# Substitutions in an antibody Fv against an AsnC/Lrp ligand-binding domain

Target, a bacterial AsnC/Lrp transcription regulator ligand-binding domain-containing protein: MAVTAWVLVQTEIGHARAVADAIAAADYDRVRVLCADTVTGPHDIIARFEGDDLDAISSAVENVVSNVGGVQNTVTCLSMWVG

Starting Fv: VH: QVQLVQSGAEVKKPGASVKVSCKASGYTFTEYKMSWVRQAPGQGLEWMGVITPRGSTVYAQKLQGRVTMTTDTSTSTAYMELRSLRSDDTAVYYCARNEKGALDVWGQGTTVTVSS VL: DIQMTQSPSSLSASVGDRVTITCRASEDIGKRLSWYQQKPGKAPKLLIYAASTLQTGVPSRFSGSGSGTDFTLTISSLQPEDFATYYCQQGGYIFTFGQGTKLEIK

A model of the two together, with the target as the first chain:
Amino acid sequence: MAVTAWVLVQTEIGHARAVADAIAAADYDRVRVLCADTVTGPHDIIARFEGDDLDAISSAVENVVSNVGGVQNTVTCLSMWVG
Amino acid sequence: QVQLVQSGAEVKKPGASVKVSCKASGYTFTEYKMSWVRQAPGQGLEWMGVITPRGSTVYAQKLQGRVTMTTDTSTSTAYMELRSLRSDDTAVYYCARNEKGALDVWGQGTTVTVSS
Amino acid sequence: DIQMTQSPSSLSASVGDRVTITCRASEDIGKRLSWYQQKPGKAPKLLIYAASTLQTGVPSRFSGSGSGTDFTLTISSLQPEDFATYYCQQGGYIFTFGQGTKLEIK
């Protein structure tokens, strides 16, 4: 059963657009990025992921998103209920 | 059947620009990313960059500042423009559809020759 | 950038031979590795993705294995149409190709 998550990303100053593009364009193991938008607020990017399971989402964040140059930290929010 | 058909060969002088088109058919164009790859005579494959359906792009660092990739969803066509051409840009340029970390469908290639 | 090194750069083999080509990544790429076949004057053709998954329409004599940094493409019984150049490719947010392995008829 697929898992949906939002990944909130803080970036180095001036890197938000480039980081968002990299997150959106990357290929992930058993995960698809639905969108990656630059936003206002305490985080610079909100990205929406759909993965096969929780391990797939965790791997995508740890091994791909966190390694994009300019990423400072991430917070992953799993969907609890989809209405 | 899934098909990518590219524009014809180009001959350019150093300093000029080239814009190669890649028309997709047989699939929902807006569901897939598109990469561009080039191959200089007698050389290996060089990935140039990728464009997403929403217009996000990532370019190879070597080409940053000289390349622009765009799409036109109404015609299911991807474009790659390379500016400030040099003789070492002489190559066959391919579009290729991204799928599952790979490039599963390729265009026929467009030969671009840069000579004075 | 992640470097991809193929080995050997060329080899000669006969029809019916078992052929092995290797690809090494400069860092752990999990299973994000693909293999391509290219004949002169033609676009590359995807053979294998996700290290070991055979692309639709590719003959079963082709197989892939490995994870992390070391990967192998195997052709179990070489056919005349298999003489070509083979490339590995890693995928993440940028793609990198190996330098190629030319497989020639002996």

The site comprised a helix running through D21 and A25, the following loop with A26 and D27, a strand bearing D37, and a second loop with V68. It offered small nonpolar side chains and backbone groups between acidic residues. In the starting design, VH K33 formed a salt bridge with D27, packed on A25 and hydrogen-bonded to the backbone of A25 and A26. VH R54 paired with D37, and VL Y93 lay against A26 and V68.

All structures and binding changes described here were predictions, not measurements. Each step modified the template, meaning the best design up to that point. Antibody residues carry VH or VL and are numbered sequentially along each chain; residues without a prefix belong to the target.

## Step 1: VH V58Y, VH G101R and VL Y93N

In the template, VH V58 rested on A25, VH G101 grazed D27, and VL Y93 covered A26 and V68. With all three replaced, computed binding went down sharply. The variant could not be placed reliably on the target. Crowding by the larger VH side chains or loss of the VL aromatic ring could have been responsible, but the effects were not separable.

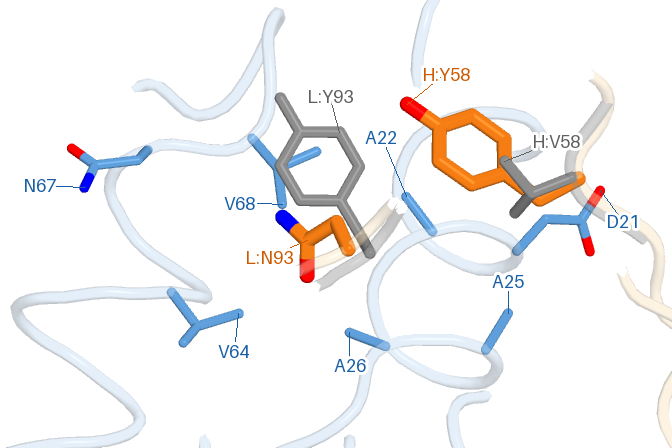
VL Y93N and VH V58Y overlaid on the template pose near A25, A26 and V68, with old side chains gray, new ones orange and target residues blue. Throughout, dashed lines are the polar contacts of just the one model drawn; a bond that most other predictions lack is treated as absent in the text.

## Step 2: VL F95K

VL F95, in CDR-L3, packed against D27. Predicted binding was improved with lysine there, and the variant became the template. VL K95 formed a salt bridge with D27, and this charge pairing probably helped in a design where VH K33 was the carboxylate's only other salt-bridge partner. Hydrogen bonds also shifted: the VH G101 backbone gained one to D27 and VL Y93 one to the G69 backbone, while those from VH S56 to D21 and between the VL G92 and D27 backbones disappeared.

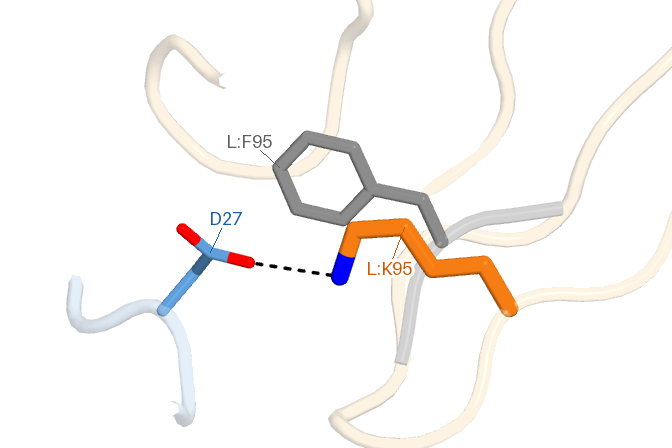
VL F95K beside target D27.

## Step 3: VH R54Y and VL G91N

VH R54 by now only brushed L34 and C35, and VL G91 had marginal contact with D27. The pair of substitutions gave a large predicted loss, and the template was kept. No dependable pose emerged. The variant had lost a positive charge facing an acidic site and gained a side chain at a CDR-L3 glycine, either of which might have mattered.

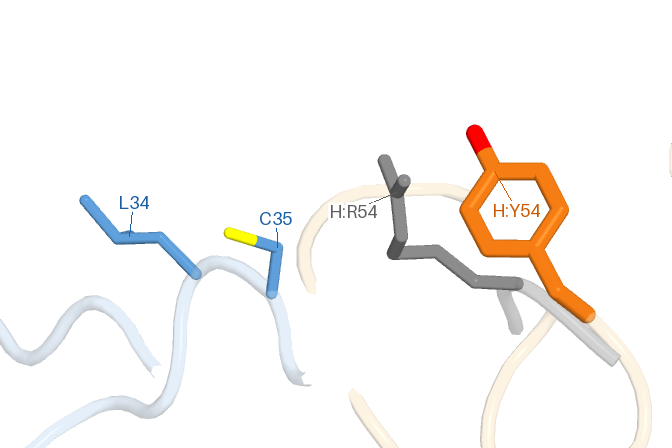
VH R54Y with target L34 and C35.

## Step 4: VH S56E, VL G30D and VL G92F

VH S56 lightly touched D21 and A24, while neither VL glycine held a steady target contact. Predicted affinity rose, and all three substitutions were carried forward. VH E56 packed on D21 and A24, VL F92 just reached N63, and VL D30 made no lasting contact. VH V58 came off A25. Added packing may have outweighed the cost of bringing glutamate near an aspartate, although no single substitution could be credited.

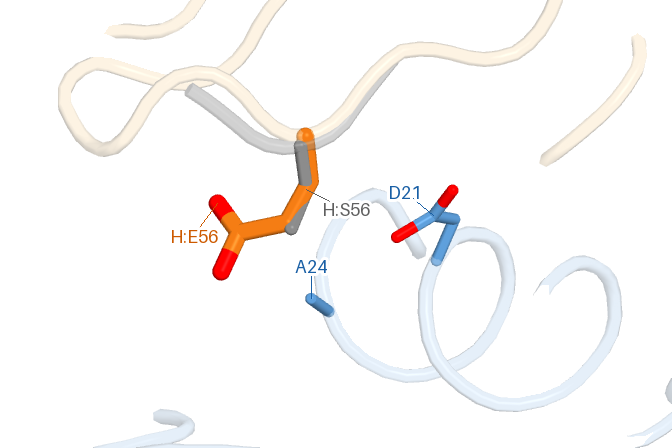
VH S56E beside target D21 and A24.

## Step 5: VH K100S

VH K100, in CDR-H3, made only glancing contact with D27. Predicted binding was essentially unchanged by serine, so the template retained lysine. VH S100 touched D27 just as lightly. A positive charge near the aspartate apparently added little when it formed no salt bridge.

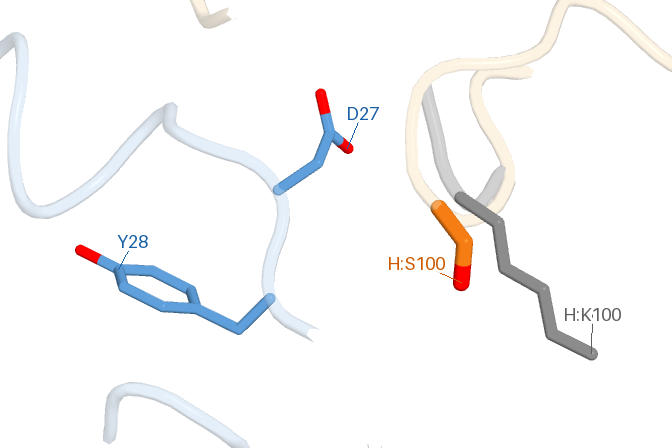
VH K100S near target D27 and Y28.

## Step 6: VH V50R

VH V50 sat at the base of CDR-H2, barely reaching A25. Predicted affinity was far lower with arginine, and the substitution was dropped. The modelled complex had no trustworthy arrangement. A long, charged side chain was plausibly a poor replacement for a compact nonpolar one facing alanine, despite the acidic residues nearby.

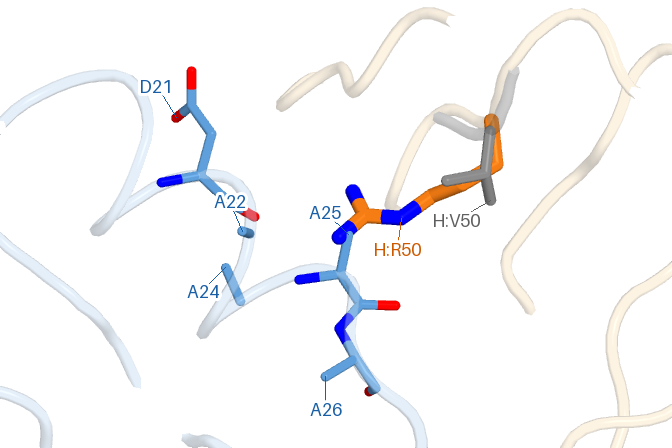
VH V50R overlaid on the template pose near target D21, A22 and A24 to A26.

## Step 7: VH V50S and VH V58E

These two valines faced the target helix, VH V50 skimming A25 and VH V58 now packing on A22. Computed binding went down steeply, leaving the template in place. The variant's position on the target was uncertain. Both substitutions put polar groups against an alanine-rich surface, and the glutamate may also have been repelled by D21. Together with step 6, this suggested a preference for nonpolar character at VH position 50, though serine was never tested alone.

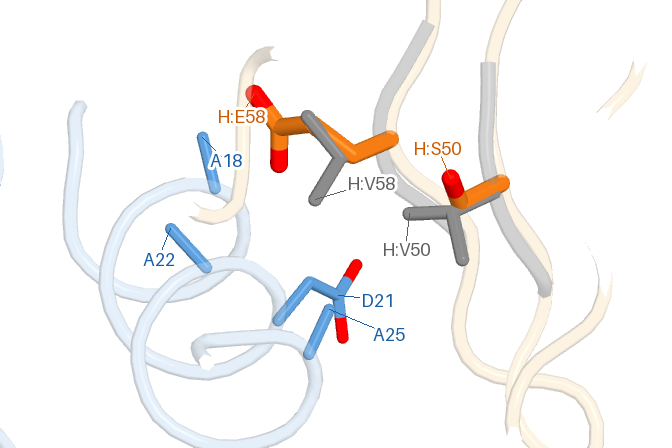
VH V58E and VH V50S overlaid on the template pose near target A18, D21, A22 and A25.

## Step 8: VH T57V and VH V58G

VH T57 had a faint contact with D21, next to VH V58 on A22. The result was a large predicted loss, and neither substitution was kept. Again the pose was unresolved. Tyrosine, glutamate and glycine at VH position 58 had each accompanied a steep predicted decline. That was consistent with valine fitting the helix well, but every one of those variants contained other changes.

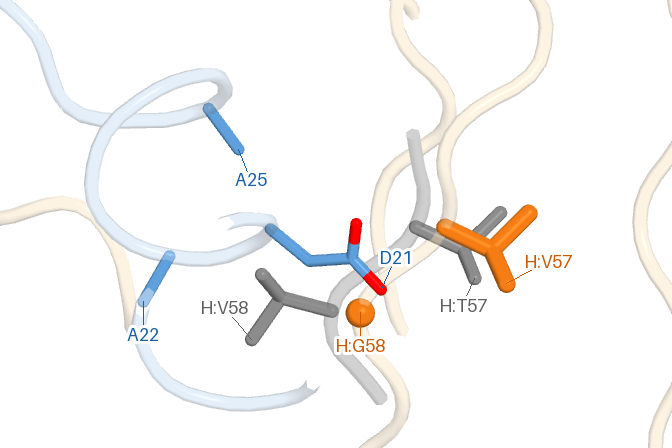
VH V58G and VH T57V overlaid on the template pose near target D21, A22 and A25.

## Step 9: VH N98R

VH N98, in CDR-H3, was hydrogen-bonded to D27. With arginine, predicted affinity was higher, and this design became the template. VH R98 formed a salt bridge with D27 and a hydrogen bond to the A25 backbone. Its reach and multiple hydrogen-bond donors probably let it serve both the carboxylate and the end of the helix.

Elsewhere, VH T52 gained packing on A24, and VH R54 packed on C35 and recovered its salt bridge with D37. VH V58 left A22, and the VH G101 and VL Y93 hydrogen bonds from step 2 were lost.

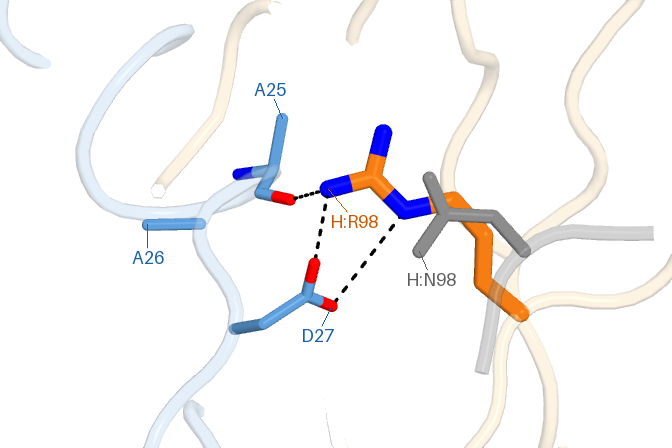
VH N98R with target A25, A26 and D27.

## Step 10: VL G91N

VL G91, still at the fringe of D27, was now changed on its own. Predicted binding was greatly reduced, and glycine stayed. VL N91 barely contacted D27 either, but the pose shifted. VH R54 came off C35, VH V58 moved from D21 to A25, and VL R32 lost a hydrogen bond to N67. New contacts from VH K33 to the A24 backbone and VH R98 to D27 evidently did not compensate. The loop may have needed glycine's small size or backbone freedom, which could also account for step 3.

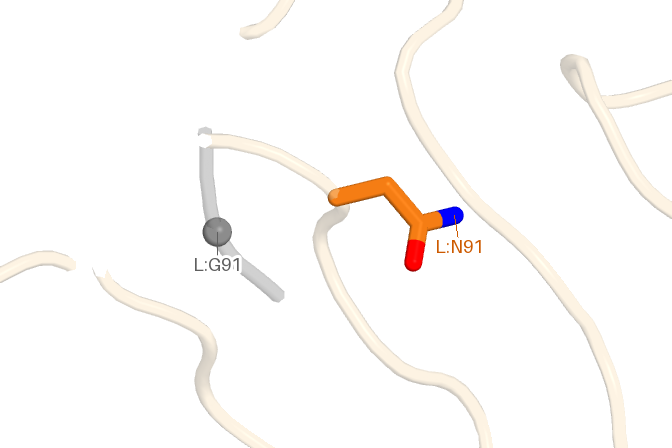
Close-up of VL G91N, with no target residue near enough to be drawn.

## Step 11: VH K33H, VH T52S and VL K95R

VH K33 held D27 and the A25–A26 backbone, VH T52 packed on A24 and A25, and VL K95 was salt-bridged to D27. Predicted affinity fell a long way, and the template stood. No credible pose was obtained. Histidine, shorter and mostly neutral, seemed unlikely to reproduce the contacts of VH K33, but the lost threonine methyl or the bulkier arginine could also have contributed.

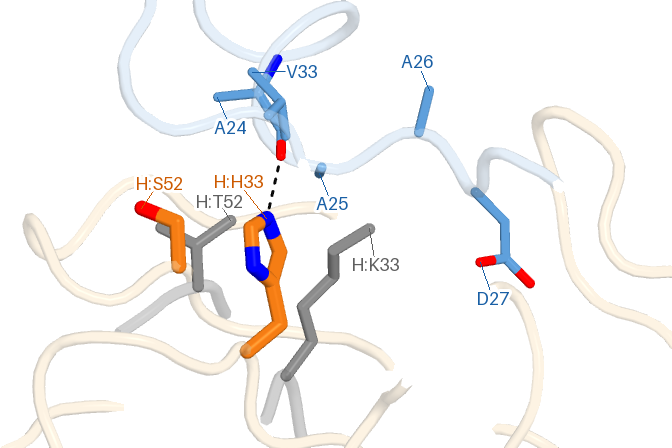
VH K33H and VH T52S with target A24 to D27 and V33.

## Step 12: VH R98N and VL F92Y

VH R98 linked D27 and A25. VL F92, in this template, nestled among A26, D27, Y28, N63, V64, N67 and V68, with a backbone-to-backbone hydrogen bond to D27. Computed binding went down, and both substitutions were discarded.

VH N98 offered only a hydrogen bond to D27, and VL Y92 merely grazed D27 and N63. Several surrounding contacts reverted to their state before step 9. The added hydroxyl was not necessarily at fault: phenylalanine had also made little contact alongside VH N98 in step 4, so its close fit may have depended on VH R98.

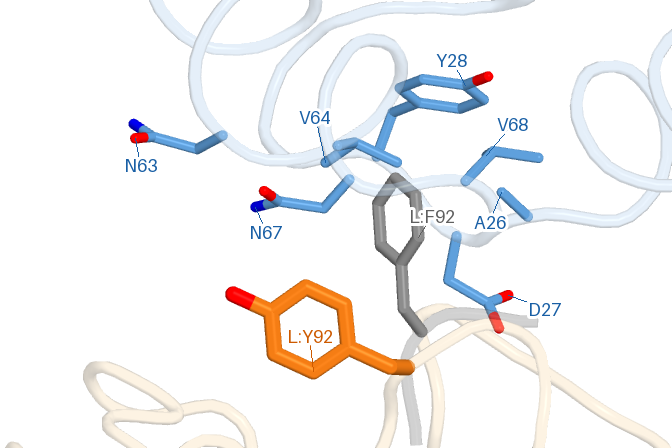
VL F92Y among target A26, D27, Y28, N63, V64, N67 and V68.

## Step 13: VH R54G, VH D104N and VL F92Y

VH R54 engaged C35 and D37, VH D104 had no stable target contact, and VL F92 lay between the A26–Y28 loop and the N63–V68 stretch. A large predicted loss followed, so nothing was carried forward. The Fv adopted a different pose, with VL Y92 packing on target R32 and V33 and hydrogen-bonding to the V33 backbone. Neither VH G54 nor VH N104 held the target. Altering contacts at both ends of the site may have freed the Fv to settle elsewhere.

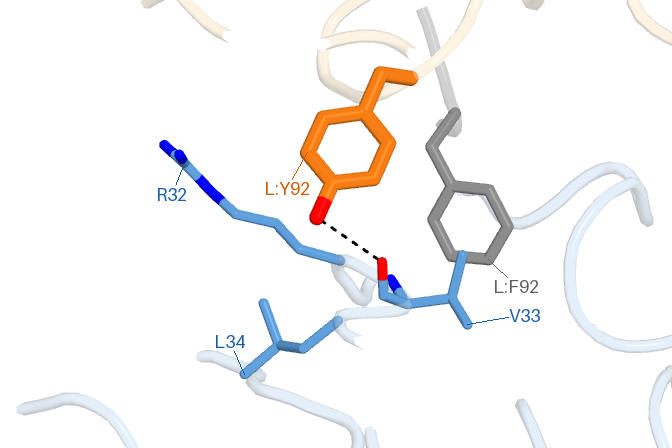
VL F92Y near target R32, V33 and L34, with the template overlaid on the variant's pose.

## Step 14: VH E56S and VH A102G

VH E56 packed on D21 and A24, whereas VH A102 had no persistent target contact. Predicted affinity was much lower, and the template was retained. VH S56 packed on and hydrogen-bonded to D21, and VH G102 stayed off the target. VL R32 exchanged its hydrogen bond to N67 for one to the N63 backbone, and VL Y93 bonded to the G69 backbone. However, VH K33 lost its salt bridge with D27 and VL F92 came off Y28. Weaker anchoring of that loop may explain the decline.

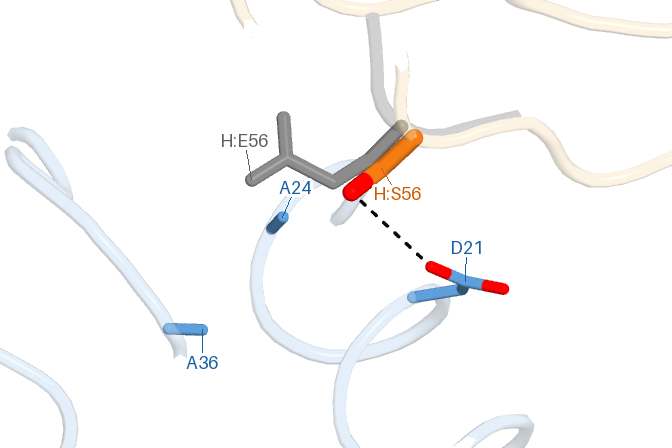
VH E56S near target D21, A24 and A36.

## Step 15: VH A102G and VL K95F

VH A102 made no steady contact with the target, and VL K95 paired with D27. Together the substitutions produced a predicted gain and were kept. VH G102 remained off the target, VL F95 only brushed D27, and VL Y93 gained packing on A25.

The contacts did not fully explain this, since it undid step 2. With VH R98 now joining VH K33 at D27, the lysine may have become redundant, or the glycine may have let CDR-H3 settle. The presence of VH A102G here also pointed to VH E56S as the likelier problem in step 14.

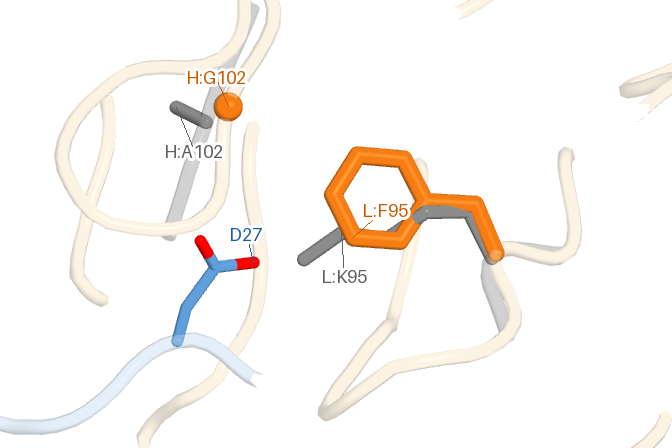
VL K95F and VH A102G, with target D27.

## The resulting design

The design from step 15 was the best overall: VH: QVQLVQSGAEVKKPGASVKVSCKASGYTFTEYKMSWVRQAPGQGLEWMGVITPRGETVYAQKLQGRVTMTTDTSTSTAYMELRSLRSDDTAVYYCARREKGGLDVWGQGTTVTVSS VL: DIQMTQSPSSLSASVGDRVTITCRASEDIDKRLSWYQQKPGKAPKLLIYAASTLQTGVPSRFSGSGSGTDFTLTISSLQPEDFATYYCQQGFYIFTFGQGTKLEIK

It differed from the start by VH S56E, N98R and A102G and by VL G30D and G92F. Its predicted affinity was far higher, and its interface was modelled with confidence.

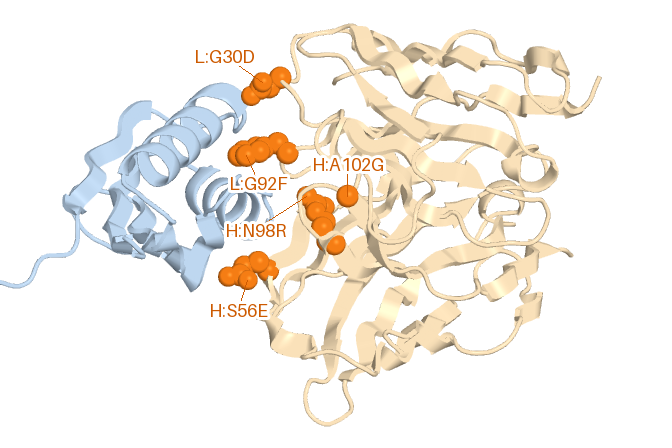
The whole complex, with the target pale blue, the Fv pale orange and side chains that differ from the start as orange spheres.

## What the target wants from a binder

The predictions favored long, positive side chains able to reach both D27 and the neighbouring backbone, as VH K33 and VH R98 did. VH R54 supplied another salt bridge at D37. More positive charge was not always useful: it was dispensable at VH position 100, and the best design did without it at VL position 95.

Packing carried the rest. VL F92 set an aromatic ring between the A26–Y28 loop and N63–V68, and VL Y93 covered A22, A25, A26 and V68. Along the helix, the favored arrangement had compact VH T52 and VH V58, with the longer VH E56 across D21 and A24. Most of these preferences rested on combined substitutions.

The clearest things to avoid were arginine at VH position 50 and asparagine in place of VL G91, each of which alone caused a large predicted loss despite the original residue's minimal target contact. Variants that replaced VH K33, R54 or V58, or put tyrosine at VL position 92, were also disfavored, though always in company with other changes.